Nanobody variants against PilT

The target is the bacterial twitching motility protein PilT.

Target sequence: MSLVLDAGAFLAIERGDRLVAAVIKIELAEGRKPLTHGGVIAQIWRGGARQARVASLLEGTDVVPLDEELGRRTGVLLGRTRRTDAIDAALILIASDGDTVVTSDASDLRALAAAAGVHVDILEV

Starting nanobody, numbered sequentially along the chain: QLQLVESGGGLVQAGGSMRLSCAASFNISKWSRGWHRQAPGKQRELVAKISSGGTEYADSVKGRFTISRDNTKNTVYLQMNSLKVEDTAVYYCAASFVSYKLDYWGQGTQVTVSS

All structures and binding effects described here come from computation rather than experiment.

Step 1. What do K101P and L102F, both in the nanobody's CDR3, do together?

Result: Predicted binding is reduced, so the starting design remains the baseline, meaning the best design so far. Binder Lys101 has no stable contact, while Leu102 rests against target Ile26. The variant cannot be placed reliably, and either replacement could be responsible.

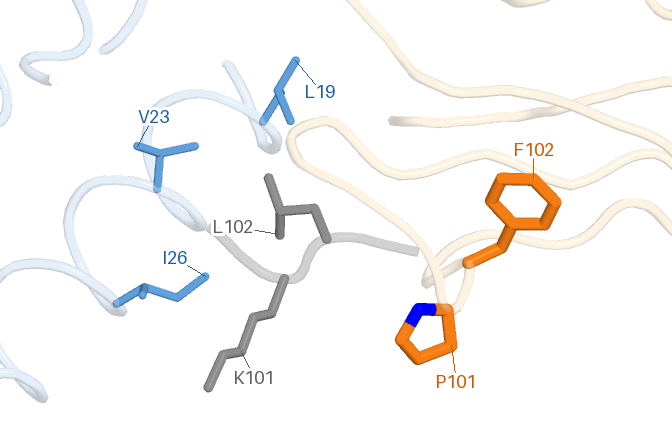
K101P and L102F are laid onto the baseline pose near target Leu19, Val23 and Ile26, with old side chains gray, new ones orange and target residues blue. Throughout, dashed lines are the polar contacts of just the one model drawn; only those that persist from model to model count as bonds in the text.

Step 2. How does W31F in CDR1 fare?

Result: It is predicted to be deleterious. Binder Trp31 lies against target Leu19 and Leu123, and no dependable complex emerges with phenylalanine. Both rings suit a hydrophobic surface, so the contacts do not explain the loss in this sequence.

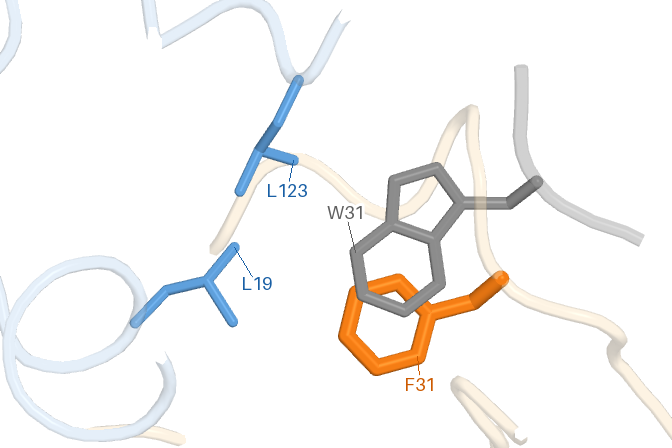
W31F is shown with target Leu19 and Leu123.

Step 3. What follows from L102V with Y104E in CDR3?

Result: Predicted binding is reduced. Binder Leu102 meets target Ile26, and binder Tyr104 grazes target Leu19. The variant's position is uncertain, but a shorter side chain or a new charge could be unfavorable beside these nonpolar residues.

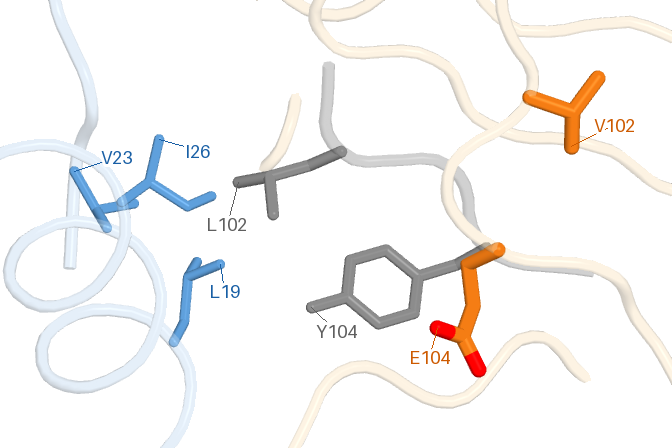
L102V and Y104E are overlaid on the baseline pose near target Leu19, Val23 and Ile26.

Step 4. What is the effect of F97R in CDR3?

Result: The replacement is predicted to be deleterious. Binder Phe97 sits against target Thr100 and Leu123, whereas the arginine variant has no clear binding mode. A flexible, charged side chain is probably a poor substitute for a nonpolar ring here.

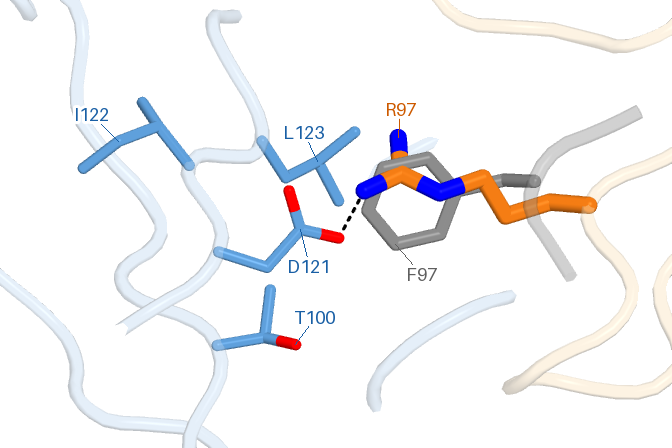
F97R is shown with target Thr100, Asp121, Ile122 and Leu123.

Step 5. How does Y100V in CDR3 compare with the baseline?

Result: Predicted binding is reduced. Binder Tyr100 spans target Leu3, Val23, Ile26, Glu27 and Thr100, and hydrogen-bonds to Glu27. The variant's contacts are uncertain, but short, beta-branched valine may lack the reach to cover this patch.

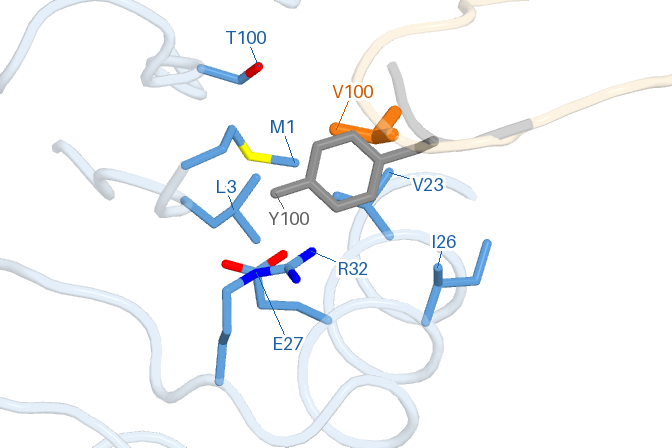
Y100V appears among target Leu3, Val23, Ile26, Glu27 and Thr100.

Step 6. What happens with S99K and Y100E in CDR3?

Result: The pair is predicted to be deleterious, with no reliable placement. Binder Ser99 originally hydrogen-bonds to target Asp121. Glutamate in place of binder Tyr100 would bring a negative charge near target Glu27 and its nonpolar neighbors, a plausible cost, although the lysine may also contribute.

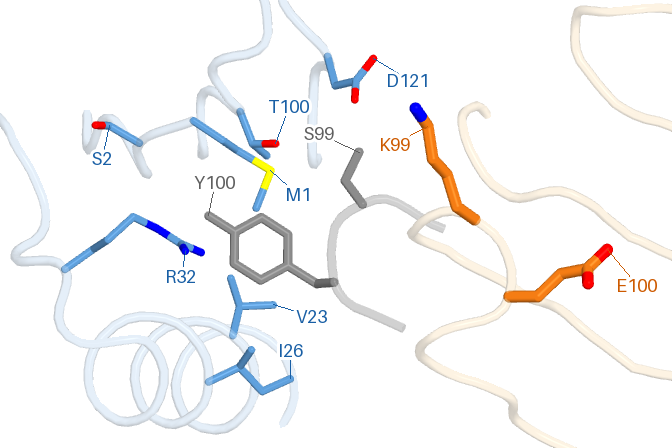
S99K and Y100E are laid onto the baseline pose near target Val23, Ile26, Arg32 and Asp121.

Step 7. What comes of combining F97Y and L102F in CDR3?

Result: Predicted binding is reduced. Both replacements enlarge contact residues, binder Phe97 against target Thr100 and Leu123, and binder Leu102 against target Ile26. Crowding is possible, but the modelled complex is too uncertain to show it.

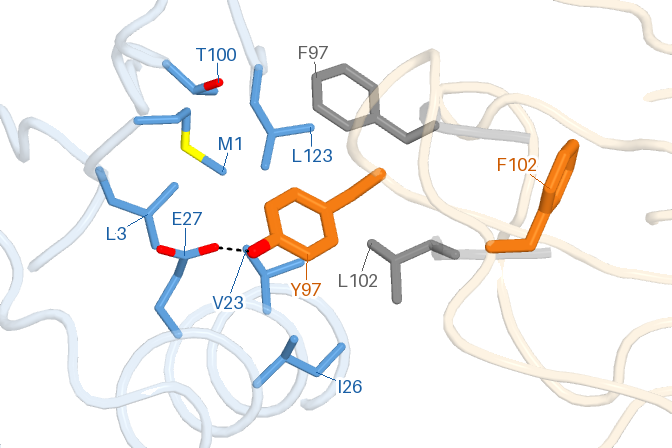
F97Y and L102F are shown with target Val23, Ile26, Thr100 and Leu123.

Step 8. How do S99T and Y100N in CDR3 fare together?

Result: They are predicted to be deleterious, and the new contacts are unresolved. Threonine retains a hydroxyl like the one binder Ser99 offers target Asp121, while asparagine gives up the broad packing surface of binder Tyr100. The latter seems the likelier cost, though neither replacement is isolated.

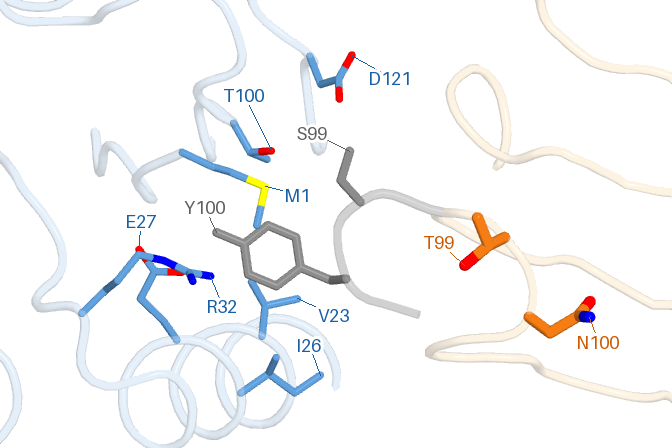
S99T and Y100N are overlaid on the baseline pose near target Val23, Ile26, Glu27 and Asp121.

Step 9. What does F26V in CDR1 do?

Result: Predicted binding is reduced, and the variant finds no convincing position. Binder Phe26 only brushes target Leu19, which hardly explains the loss. Its ring may instead help shape the loop.

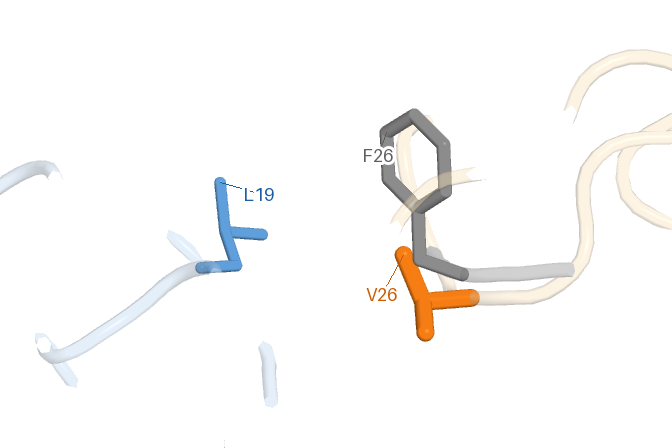
F26V is laid onto the baseline pose beside target Leu19.

Step 10. What about F97Y alone?

Result: It is predicted to be deleterious. Tyrosine adds only a hydroxyl to the binder ring that meets target Thr100 and Leu123, yet the complex becomes uncertain. This site may have little tolerance for extra polarity or length.

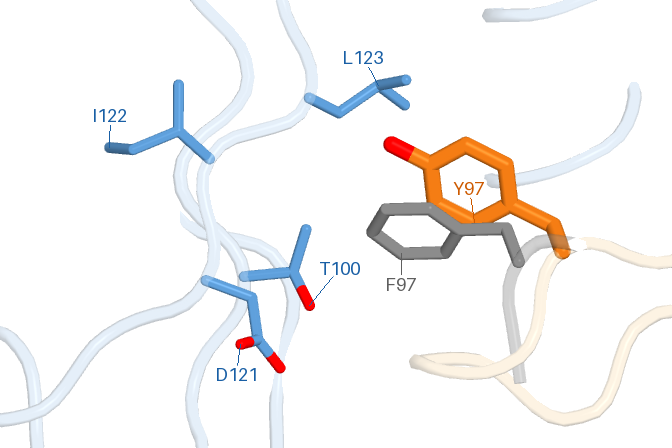
F97Y is shown with target Thr100, Asp121, Ile122 and Leu123.

Step 11. How does Y100Q affect the design?

Result: Predicted binding is reduced, and the starting design is still the baseline. Glutamine could in principle hydrogen-bond to target Glu27 as binder Tyr100 does, but no trustworthy arrangement appears. Nonpolar contact with target Leu3, Val23 and Ile26 is probably part of what is missing.

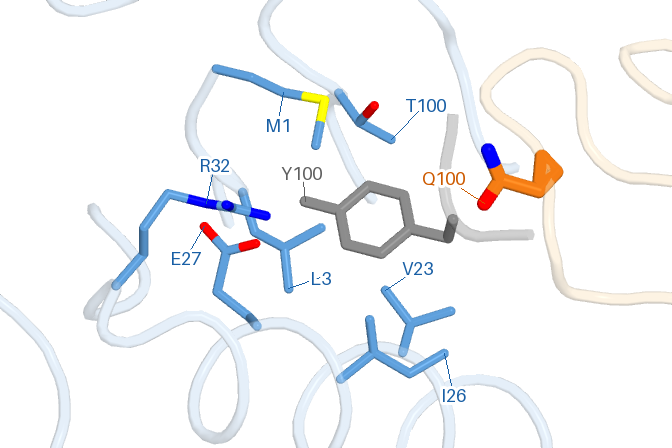
Y100Q is overlaid on the baseline pose near target Leu3, Val23, Ile26 and Glu27.

Step 12. What happens with K30S in CDR1 and S99R in CDR3?

Result: Predicted binding is improved, and both replacements enter the baseline. Binder Lys30 lies near the like charge of target Arg110, whereas Ser30 hydrogen-bonds to that arginine and to the backbone of target Ile122, plausibly turning repulsion into attraction.

Binder Arg99 trades the serine's bond to target Asp121 for a salt bridge with target Glu27 and contact with Met1, although it approaches the target's positive Arg32. Packing is lost between binder Leu2 and target Arg18, and between binder Tyr100 and target Glu27. The step does not separate the two replacements' contributions.

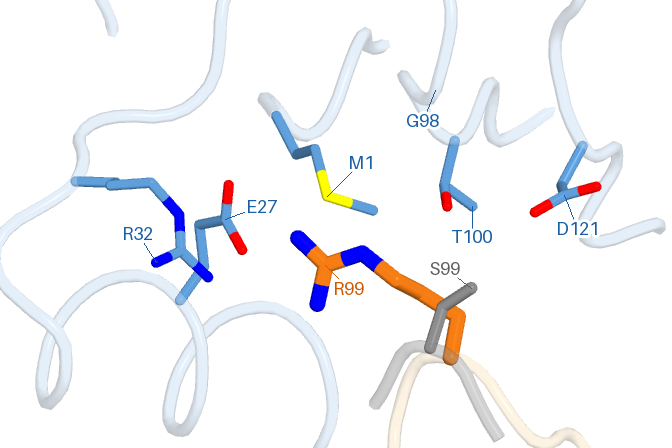
S99R is shown with target Met1, Glu27, Arg32 and Asp121.

Step 13. What follows from R99S with K101R in CDR3?

Result: The pair is predicted to be beneficial and is carried forward. Binder Ser99 regains its hydrogen bond to target Asp121, giving up the arginine's contacts with target Met1 and Glu27 and its closeness to Arg32. Binder Arg101 lightly touches target Glu30, where lysine had no lasting partner. Relief of repulsion or a weak new attraction could account for the gain. The baseline now differs from the start by K30S and K101R.

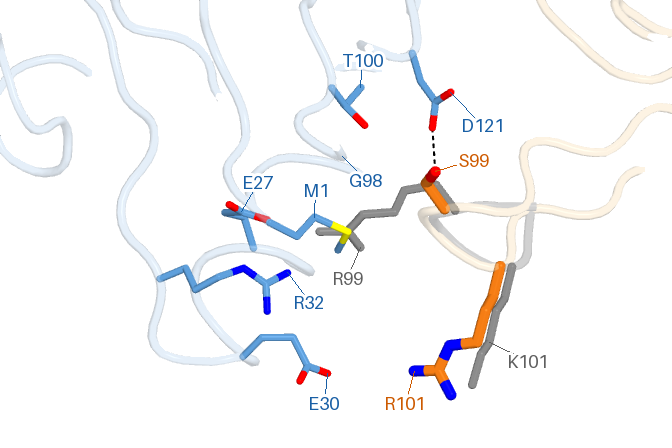
R99S and K101R are shown with target Glu27, Glu30, Arg32 and Asp121.

Step 14. What do S30Y and W31A in CDR1 do together?

Result: Predicted binding is greatly reduced. In the baseline, binder Ser30 hydrogen-bonds to the backbone of target Ile122, and binder Trp31 covers target Leu19 and Leu123. The variant cannot be placed with confidence. Tyrosine may be too bulky so near the target backbone, and alanine probably leaves the leucines uncovered.

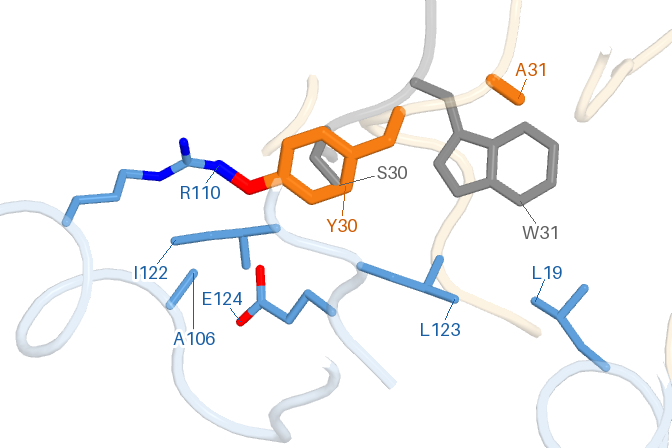
S30Y and W31A are shown with target Leu19, Arg110, Ile122 and Leu123.

Step 15. How does Y104A in CDR3 fare?

Result: It is predicted to be deleterious. Binder Tyr104 makes glancing contact with target Leu19, and alanine keeps no consistent contact. So small a change at the interface explains little, and the ring may also support the nanobody's own loop.

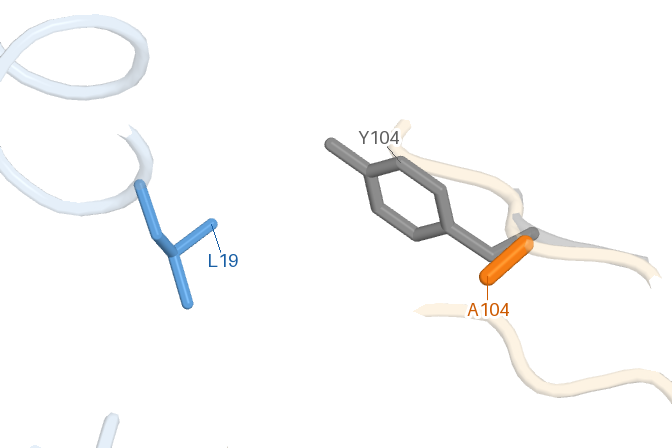
Y104A is shown beside target Leu19.

Step 16. What is the effect of S99N with Y100L?

Result: Predicted binding is essentially unchanged, so the baseline stays. Binder Asn99 keeps a hydrogen bond to target Asp121, packs against it, and adds bonds to target Thr100 and the Gly98 backbone. Binder Leu100 retains target Val23 and Thr100 and gains Met1, but loses Leu3, Ile26 and the Glu27 bond. Elsewhere, binder Ser30 bonds to the backbone of target Glu124, and binder Phe97 reaches target Asp121. Gains may offset losses, with leucine preserving enough hydrophobic contact.

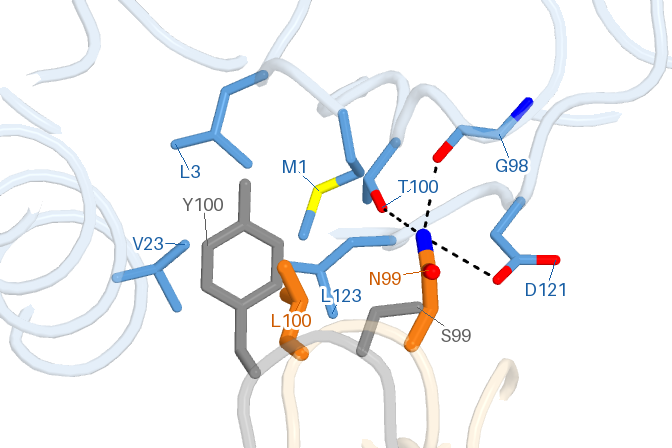
S99N and Y100L are shown with target Met1, Val23, Gly98, Thr100 and Asp121.

Step 17. What does W31F do in the current baseline?

Result: Predicted binding is improved, and the replacement is kept. Binder Phe31 meets target Leu19 and Leu123 just as tryptophan does. Binder Ser30 gains contact with target Leu123 and a hydrogen bond to the Glu124 backbone, while binder Tyr100 again packs against target Glu27.

The same replacement is predicted to be deleterious in step 2, where the binder has Lys30 and Lys101. Perhaps the smaller ring lets CDR1 settle closer to the target strand only when its neighbor is small too.

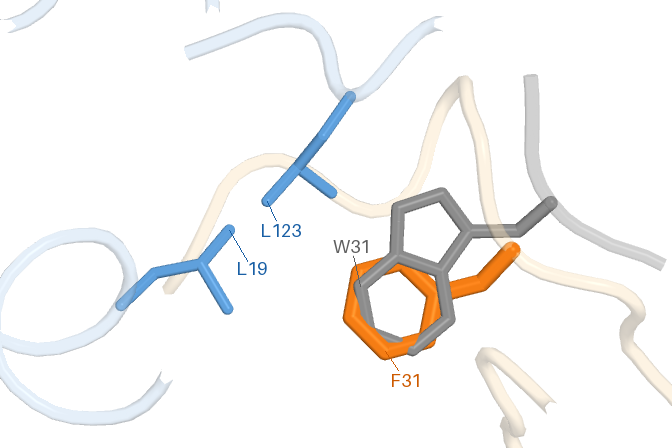
W31F is shown with target Leu19 and Leu123.

Step 18. What comes of E56D in CDR2 with S96G in CDR3?

Result: The pair is predicted to be roughly neutral and is not kept. Neither binder position has a persistent target contact before or after, which fits the outcome.

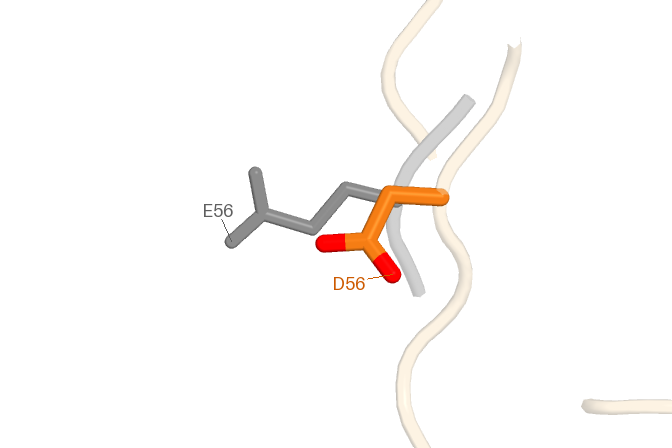
E56D is shown with no target residue close enough to draw.

The best design overall is the baseline from step 17, carrying K30S, W31F and K101R. Its predicted binding is greatly improved over the start, and its interface is modelled with confidence.

Final sequence: QLQLVESGGGLVQAGGSMRLSCAASFNISSFSRGWHRQAPGKQRELVAKISSGGTEYADSVKGRFTISRDNTKNTVYLQMNSLKVEDTAVYYCAASFVSYRLDYWGQGTQVTVSS

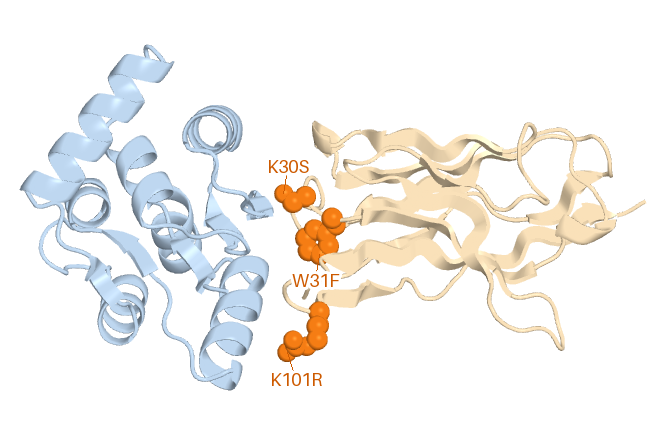
The final complex is shown with the target pale blue, the binder pale orange and the side chains that differ from the start as orange spheres.

Against PilT, the predictions favor a binder that covers the nonpolar helix residues Leu19, Val23 and Ile26 while hydrogen-bonding along the target strand from Asp121 to Glu124. In CDR1, they favor a small polar serine at position 30 for the backbone of target Ile122 and Glu124, and an aromatic ring at 31 for target Leu19 and Leu123. Phenylalanine is preferred there with binder Ser30 and Arg101, but tryptophan with the original lysines.

In CDR3, they favor phenylalanine at 97 against target Thr100, Ile122 and Leu123, a small hydrogen-bonding residue at 99 for target Asp121, and leucine at 102 against target Ile26. Position 100 suits a large, mostly hydrophobic side chain: tyrosine also bonds to target Glu27, while leucine is tolerated alongside binder Asn99.

The predictions argue against arginine or tyrosine at binder position 97, short or strongly polar residues at 100, and probably positive charge near target Arg110. They also disfavor trimming binder Phe26 or Tyr104, even though those rings hardly reach the target.